User: The target is a GntR family transcriptional regulator from Myxococcota, possibly a single domain of it.

Target sequence: MPLEVELDYDRGLPVYRQIYEAVTRALASGRLGSDEQLPTIVELAAQLGINPNTVARAYRDLEHDGHIVGKRGRGTFPAPDRKPAEGSRDDVLRDIYERAIRDGARHGLSPRDILRYFRKATTDG

Starting minibinder: MKKLKVYGPFPFDDEDLYYWEIVFETDDKELELSGLADKKEKVFNADVIYRDKDTNTFYEIDFGNNIPAEDVEEAIEIAKEIFKLFLKLL

Backbone model:
């Protein structure tokens, strides 16, 4: 399964940090499973249309922080003894909420406006 | 006089790539060059993130692409010399 990364150049957050966050969210949510290989640096850079240095920086930080590991001859994988994040589901939800609030503010929407819509949408579903 | 700090090289062995960083920091600014050397193609790429600590803003600068270097040690030395020249213009 390919890792999906959506870059937002208006966030005021460097692209390598956005890649870092996307990977950690995918690990925490289980979207990227323990046996699933991450894209290579070159592959992800091509998919995103960015300099491979930016991806390499994110991957180096992820490896340094114990989230991923290189397996010689096999590629890059989630680290096998990474600490499962307690409340990892809550952390993913918090990130989604914070992003929605930030994007909403850029369009003149309050957090109350966004929460009201989410309640309506989930009740209809 | 502030000195450049070099971190790495850090290998990505499954891709024949080496990553490094060169950092120059003052009380109000941080410049961080990242380099990625391709062992097979014998080139490296580099970019810089400049951070203004007072305003909490940053700028990403494409510093160079496909710069020839025989190995990662030469790539780091070339990057250090280019980075030093860049710093003198600031």
């Amino acid at each position: 399964m390919p890792l999906e990364v959506e870059l937002d150049y208006d966030r005021g957050l460097p692209v390598y940090r956005q890649i870092y966050e996307a990977v950690t969210r995918a690990l925490a949510s289980g979207r990227l499973g323990s046996d699933e290989q991450l894209p290579t640096i070159v592959e992800l850079a091509a998919q995103l249309g960015i300099n491979p240095n930016t991806v390499a920086r994110a991957y180096r930080d992820l490896e340094h922080d114990g989230h991923i590991v290189g397996k010689r001859g096999r590629g890059t994988f989630p680290a096998p003894d990474r600490k499962p994040a307690e409340g990892s589901r809550d952390d993913v939800l918090r990130d989604i909420y914070e992003r929605a609030i930030r994007d909403g503010a850029r369009h003149g929407l309050s957090p109350r406006d966004i929460l009201r819509y989410f309640r309506k949408a989930t009740t209809d579903g | 006089m502030k000195k450049l700090k070099v971190y790495g090289p850090f290998p990505f062995d499954d891709e024949d790539l080496y990553y490094w960083e060169i950092v120059f920091e003052t009380d109000d600014k941080e410049l961080e060059l990242s380099g990625l050397a391709d062992k097979k193609e014998k080139v490296f790429n580099a970019d810089v993130i400049y951070r203004d600590k007072d305003t909490n803003t940053f700028y990403e600068i494409d510093f160079g692409n496909n710069i020839p270097a025989e190995d990662v040690e030469e790539a780091i030395e070339i990057a250090k010399e280019i980075f030093k020249l860049f710093l003198k213009l600031l």

Expert: All structures and binding effects discussed here are computed, not measured.

User: Taking the starting binder as the template, what do p.Glu32Tyr and p.Leu36Ile do?

Expert: Binder Glu32 forms a salt bridge with target Arg57, and Leu36 packs against target Pro52, Asn53 and Ala56. The mutant is predicted to be strongly deleterious. It cannot be placed reliably on the target, so its contacts are unknown. Losing the charge pair or moving leucine's branch closer to the backbone could each be responsible.

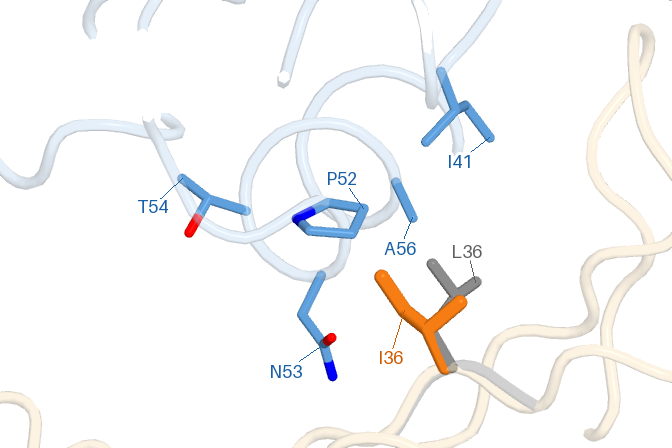
p.Leu36Ile, overlaid on the template's pose near target Pro52, Asn53 and Ala56, with the old side chain gray, the new one orange and target residues blue. Each close-up shows one of several predicted models, with close polar atoms joined by dashes; the text counts only contacts that most of the models share.

User: What about p.Asp13Ala with p.Asp47Gly?

Expert: In the binder, loop residue Asp13 only grazes target Arg72, and strand residue Asp47 grazes target Asn53 and Thr54. Predicted affinity increases, and this mutant becomes the template. Ala13 rests on target Gly70 and Gly75, while Gly47 remains marginal. Binder Glu15 now lies against Arg72, and binder Ser34 gains a hydrogen bond to Asn53 as Asn45 loses one. A small, uncharged side chain plausibly suits the exposed backbone at those glycines, though either mutation may contribute.

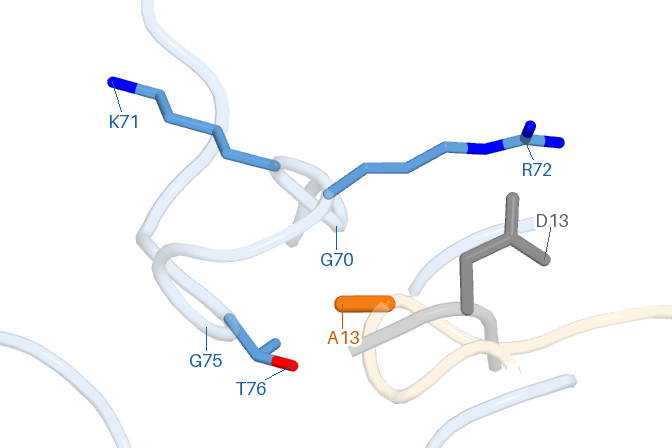
p.Asp13Ala beside target Gly70, Arg72 and Gly75.

User: And p.Phe12Tyr with p.Glu15Pro?

Expert: Both sit in a binder loop, Phe12 against target Ile41, Ala56, Tyr59 and Arg60, and Glu15 against target Arg72. The pair is computed to be unfavorable. Tyr12 hydrogen-bonds to the Ala56 backbone but leaves Tyr59 and Arg60, while Pro15 stays on Arg72. Accommodating the hydroxyl may displace the ring.

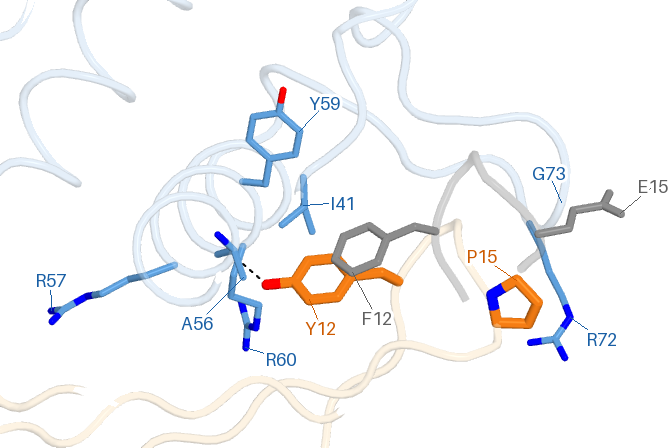
p.Phe12Tyr and p.Glu15Pro with target Ile41, Ala56, Tyr59, Arg60 and Arg72.

User: Suppose p.Glu15Pro is paired with p.Asn45Ala?

Expert: Binder Glu15 touches target Arg72, and Asn45, on a strand, touches target Pro52. This mutant is more likely to bind, by the model, and takes over as the template. Ala45 contacts both Pro52 and target Asn53. Binder Tyr18 and the backbones of Pro15 and Phe12 now hydrogen-bond to Arg72. Proline may steady the loop and alanine allow a closer fit, but their shares cannot be separated.

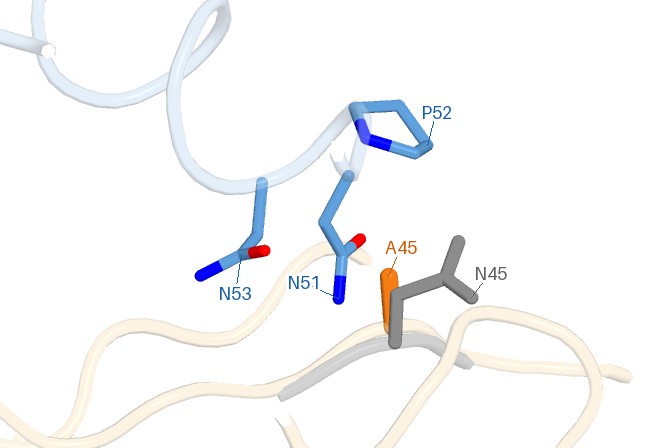
p.Asn45Ala near target Pro52 and Asn53, with the old binder overlaid on the new pose.

User: How do p.Ala13Glu and p.Asn56Gly fare?

Expert: Binder Ala13 sits on target Gly70 and Gly75, with a backbone hydrogen bond to Gly73; binder Asn56 has no lasting contact. Predicted affinity decreases. Glu13 keeps those contacts and adds a hydrogen bond to target Thr76, but binder Phe12 leaves target Tyr59 and Arg60, and Leu17 leaves target Ile41. Glutamate may shift the loop, or glycine may loosen its strand.

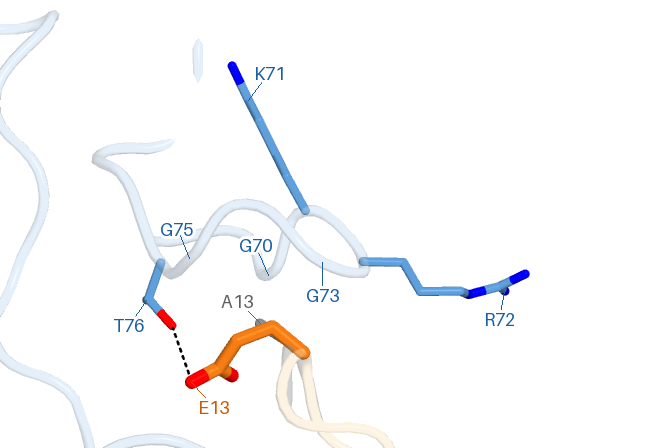
p.Ala13Glu among target Gly70, Gly73, Gly75 and Thr76.

User: What happens with p.Leu17Phe and p.Lys29Leu?

Expert: On the binder's strands, Leu17 packs against target Ile41, while Lys29 makes no regular contact. The combination is predicted to be very harmful. Phe17 lies on target Val42 instead, binder Phe12 loses target Arg60, and Pro15 loses its hydrogen bond to target Arg72. The ring may disturb the neighboring loop, though Leu29 could also affect the fold.

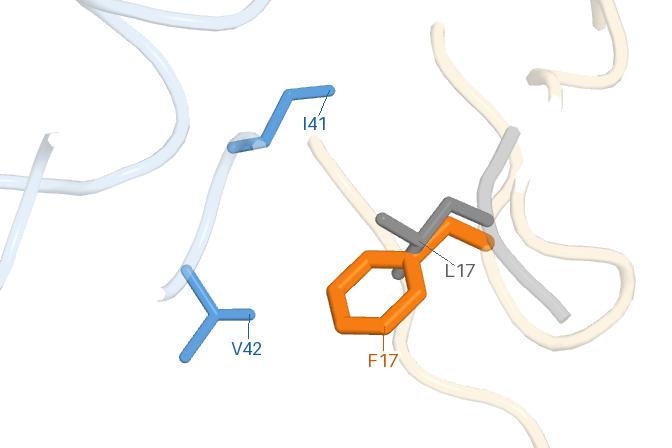
p.Leu17Phe next to target Ile41 and Val42.

User: What of p.Phe10Trp with p.Glu21Asp?

Expert: Binder Phe10 lies against target Arg60, and Glu21 sits near the like-charged target Asp61. The model makes this mutant less likely to bind. Trp10 keeps Arg60 and Asp21 just reaches target Arg57, but binder Phe12 loses its hydrogen bond to target Arg72. Any eased repulsion seems outweighed, perhaps by the bulkier ring or aspartate's poor fit in strands.

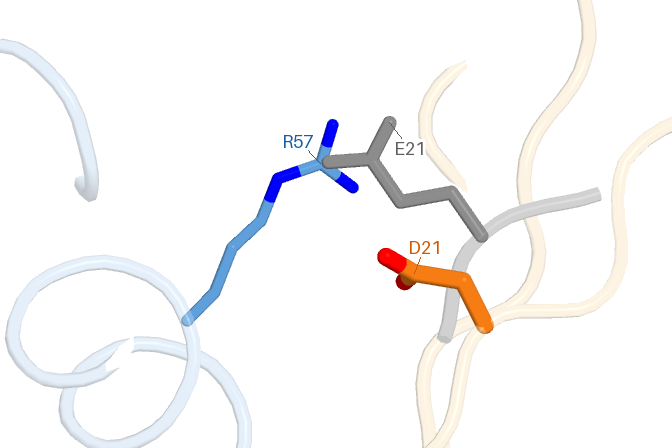
p.Glu21Asp near target Arg57.

User: And two aspartates, p.Phe10Asp and p.Ile49Asp?

Expert: Binder Phe10 covers target Arg60, and Ile49, on a strand, meets target Tyr16. Together they are predicted to be deleterious. Asp49 keeps Tyr16 and forms a salt bridge with target Arg57, but Asp10 hardly reaches Arg60, and binder Phe12 and Pro15 lose their hydrogen bonds to target Arg72. The new charge pair apparently cannot replace nonpolar packing.

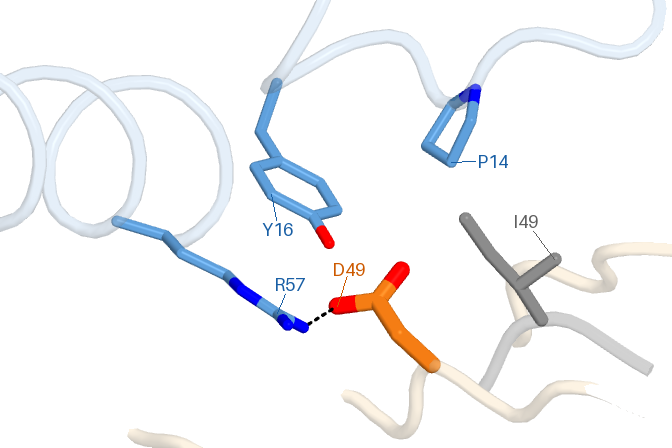
p.Ile49Asp with target Tyr16 and Arg57.

User: What do p.Lys53Ser and p.Phe58His do?

Expert: Binder Lys53 has no stable contact, whereas Phe58 rests on the target loop of Gly12, Leu13 and Pro14. Predicted affinity decreases sharply. His58 keeps these partners and hydrogen-bonds to the Gly12 backbone, while binder Ala45 loses target Asn53. This nonpolar patch may prefer the more hydrophobic ring, although Ser53 cannot be excluded.

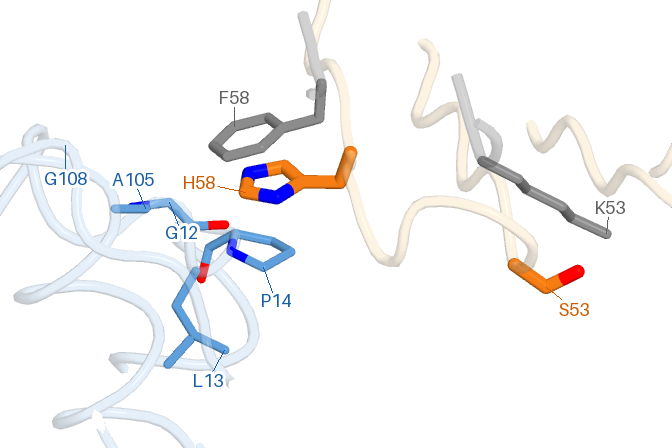
p.Phe58His and p.Lys53Ser, with target Gly12, Leu13 and Pro14.

User: How about p.Pro15Asp with p.Ala46Tyr?

Expert: Both binder residues make backbone hydrogen bonds, Pro15 to target Arg72 and Ala46 to target Asn51. The mutant is computed to be highly unfavorable. Asp15 gains a salt bridge with Arg72, but both backbone bonds disappear, as does binder Tyr18's bond to Arg72. Tyr46 only skims Asn51 and target Asn53. Its bulk may hold the strand away, and the loop may miss proline's rigidity.

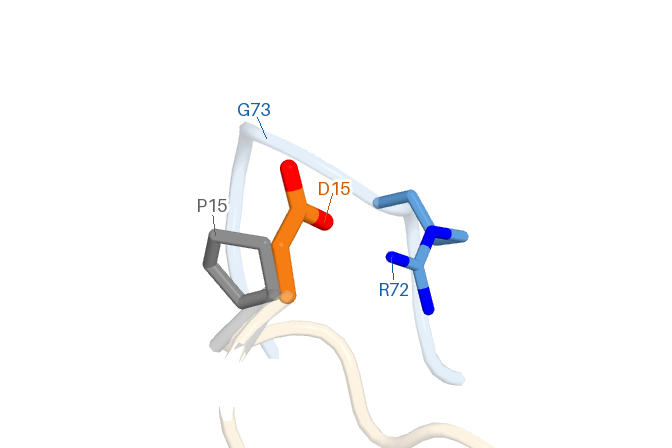
p.Pro15Asp beside target Arg72, with the old binder overlaid on the new pose.

User: What about p.Phe12Met and p.Val48Ile?

Expert: Binder Phe12 touches target Ile41, Ala56, Tyr59 and Arg60, and its backbone bonds to Arg72; binder Val48 has no persistent contact. The pair is predicted to be beneficial and is carried forward as the template. Met12 retains only Ile41 and the Arg72 bond, Ile48 gains nothing, and binder Leu17 leaves Ile41. The contacts do not explain the gain; methionine's flexibility or better packing within the binder might.

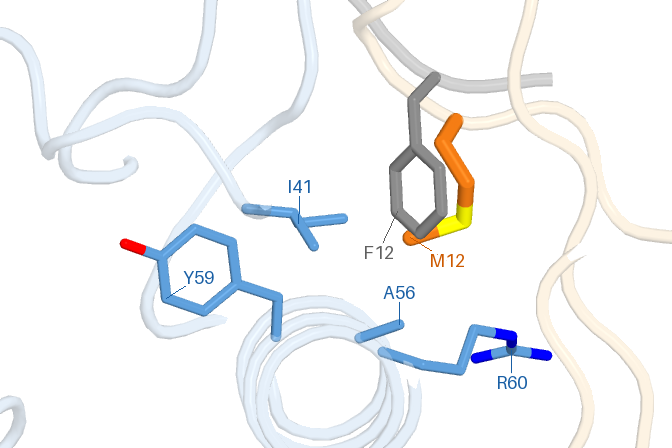
p.Phe12Met with target Ile41, Ala56, Tyr59 and Arg60.

User: And p.Asp28Asn with p.Lys53Thr?

Expert: Neither of these binder loop residues steadily touches the target. The change is predicted to be neutral, so the template stays. Their replacements make no contact either. Binder Arg51 gains a hydrogen bond to target Tyr16 but approaches the like-charged target Arg57, effects that may cancel.

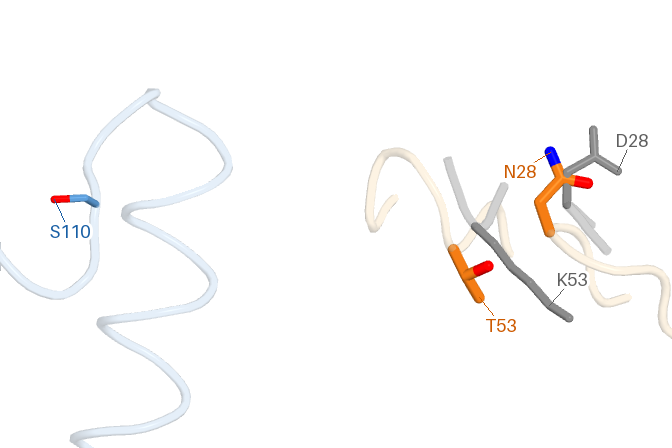
p.Lys53Thr and p.Asp28Asn, with target Ser110.

User: What if p.Leu17Phe comes with p.Asp52Asn?

Expert: In this template, binder Leu17 and Asp52 both lack lasting contacts. The mutations are predicted to be harmless, without improving on it. Phe17 again reaches target Val42, and Asn52 stays free. The ring is thus tolerable here, so the earlier predicted loss may reflect p.Lys29Leu or crowding with the Phe12 then present.

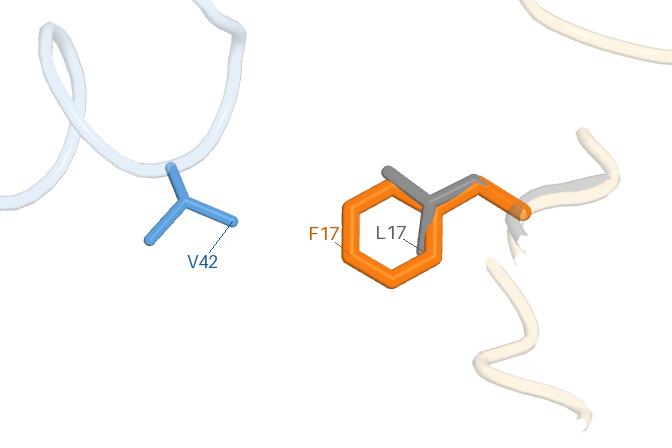
p.Leu17Phe against target Val42.

User: What is the effect of p.Gly47Ala and p.Lys53Glu?

Expert: Binder Gly47 brushes target Asn53, and binder Lys53 has no regular partner. The mutant is far less likely to bind, by the model. Ala47 and Glu53 add no contacts, while binder Phe58 loses target Leu13, and Glu60 trades target Pro14 and Val15 for Thr54. The added methyl may nudge the sheet, or the charge reversal may act indirectly.

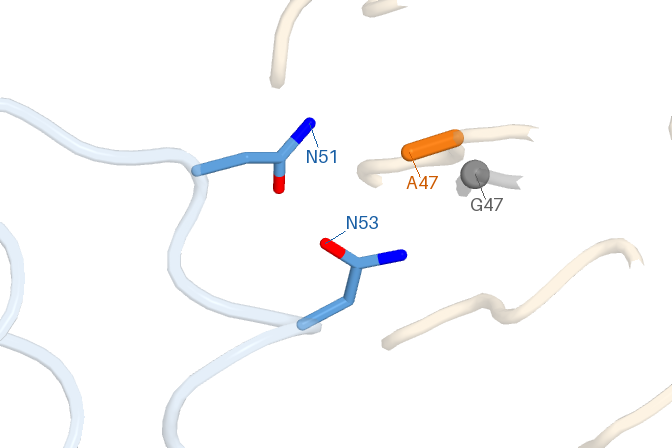
p.Gly47Ala near target Asn51 and Asn53.

User: How do p.Ala13Asp and p.Asn65Glu compare?

Expert: Binder Ala13 nestles against target Gly70 and Gly75, and Asn65, in another loop, against target Pro52. They are predicted to be strongly deleterious. Both replacements keep these contacts, and Asp13 adds hydrogen bonds to target Thr76, but binder Tyr18 loses its bond to target Arg72. As with Glu13, shedding water from a carboxylate may cost more than the bonds repay, though Glu65 could share the blame.

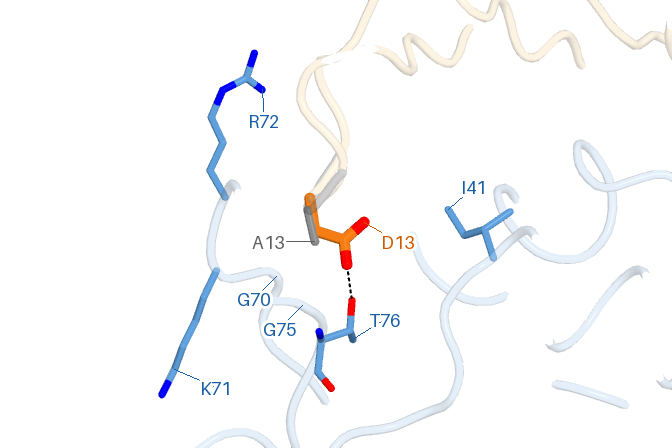
p.Ala13Asp among target Gly70, Arg72, Gly75 and Thr76.

User: And p.Phe10Leu with p.Met12Asp?

Expert: Binder Phe10 leans on target Arg60, while Met12 packs against target Ile41 and bonds through its backbone to Arg72. There is a large decrease in predicted affinity. Leu10 still meets Arg60, but Asp12 scarcely touches either partner. A short, charged side chain is probably a poor match for Ile41.

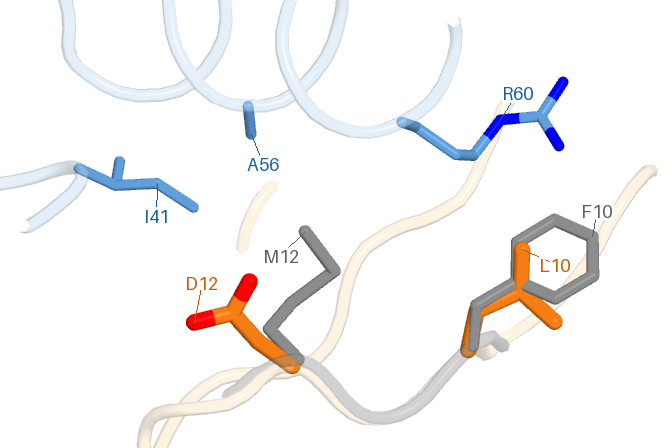
p.Met12Asp and p.Phe10Leu with target Ile41, Ala56 and Arg60.

User: What do p.Lys3Asp and p.Asn65Ala do?

Expert: Binder Lys3 has no stable contact, and Asn65 lies on target Pro52. This pair is computed to be very unfavorable. Ala65 leaves Pro52 and only grazes target Asn51, which loses its hydrogen bonds to the backbones of binder Ala46 and Gly64. Asn65 may support that arrangement, though Asp3 could affect the fold.

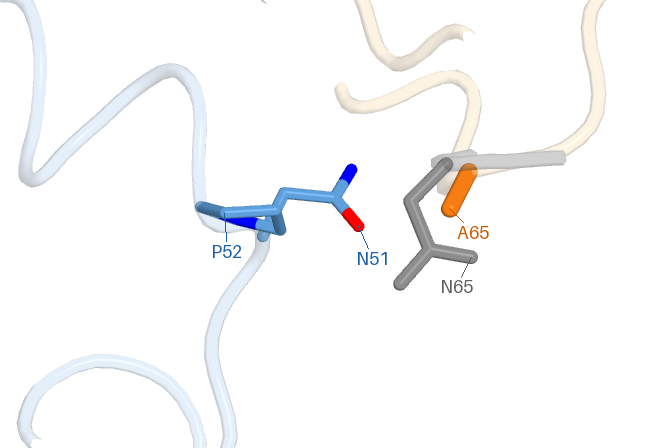
p.Asn65Ala beside target Asn51 and Pro52.

User: What about p.Ile49Val with p.Glu60Arg?

Expert: Binder Ile49 contacts target Tyr16, while Glu60 rests on target Pro14 and hydrogen-bonds to the Val15 backbone. The mutant is predicted to be severely harmful. No trustworthy pose emerges, so any reason is tentative: arginine cannot accept a backbone hydrogen bond as glutamate can, and valine offers Tyr16 less surface.

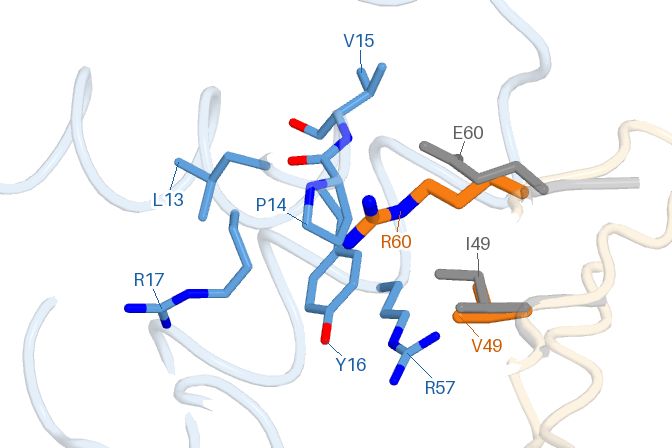
p.Glu60Arg and p.Ile49Val, overlaid on the template's pose near target Pro14, Val15 and Tyr16.

User: And p.Asp27Glu with p.Arg51Ala?

Expert: Binder Asp27 makes no regular contact, and Arg51 just brushes target Pro14. Predicted affinity is essentially unchanged, and the template is kept. Neither replacement holds a contact, suggesting that both positions are peripheral.

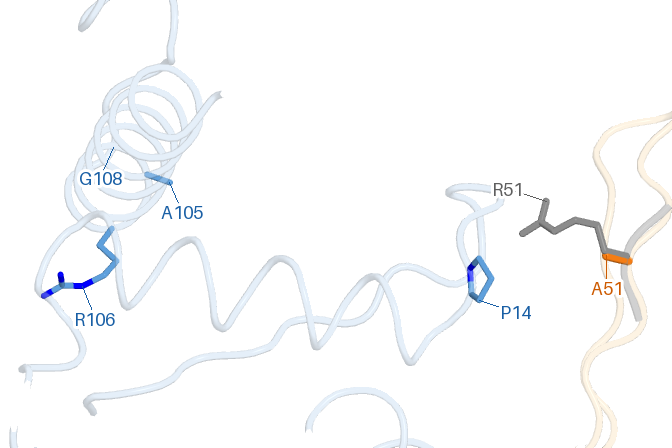
p.Arg51Ala near target Pro14.

User: Which design is best overall?

Expert: The template carrying p.Phe12Met, p.Asp13Ala, p.Glu15Pro, p.Asn45Ala, p.Asp47Gly and p.Val48Ile. Its predicted affinity is far above the starting design's, and its interface is modelled with confidence.

Final sequence: MKKLKVYGPFPMADPDLYYWEIVFETDDKELELSGLADKKEKVFAAGIIYRDKDTNTFYEIDFGNNIPAEDVEEAIEIAKEIFKLFLKLL

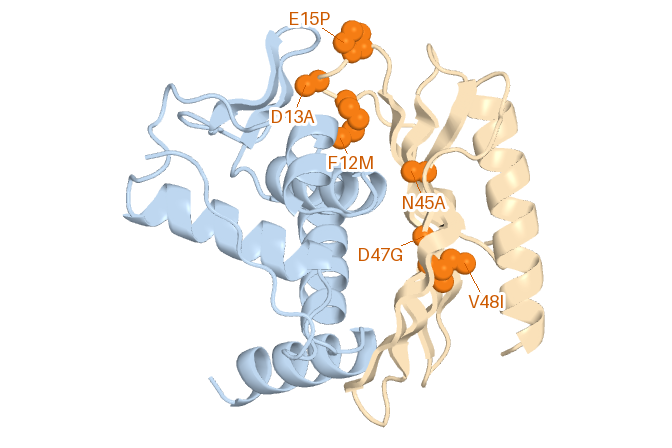
The whole final complex, with the target pale blue, the binder pale orange and side chains that differ from the start as orange spheres.

User: What does this target want from a binder?

Expert: The predictions favor a close fit with intact backbone hydrogen bonds, although paired mutations leave individual preferences uncertain. In the binder's loop, that means Phe10 on target Arg60, nonpolar Met12 on target Ile41 and small Ala13 on target Gly70 and Gly75, with Pro15 and nearby Tyr18 holding target Arg72.

Facing target Asn51, Pro52 and Asn53, they favor small residues at binder positions 45 to 47, supported by Ser34, Leu36, Asp62, Gly64 and Asn65. Hydrophobic binder side chains cover other patches: Tyr19 on target Ala56, Arg57 and Arg60, Ile49 on target Tyr16, and Phe58 on target Gly12 to Pro14. Binder Glu32 and Glu60 are best kept acidic, for target Arg57 and the Val15 backbone respectively.

The predictions argue against acidic residues at binder positions 10, 12, 13, 15 and 49, added bulk at 46 and 47, a polar ring at 58 and positive charge at 60. A new salt bridge or side-chain hydrogen bond seldom appears to repay lost packing or backbone bonds.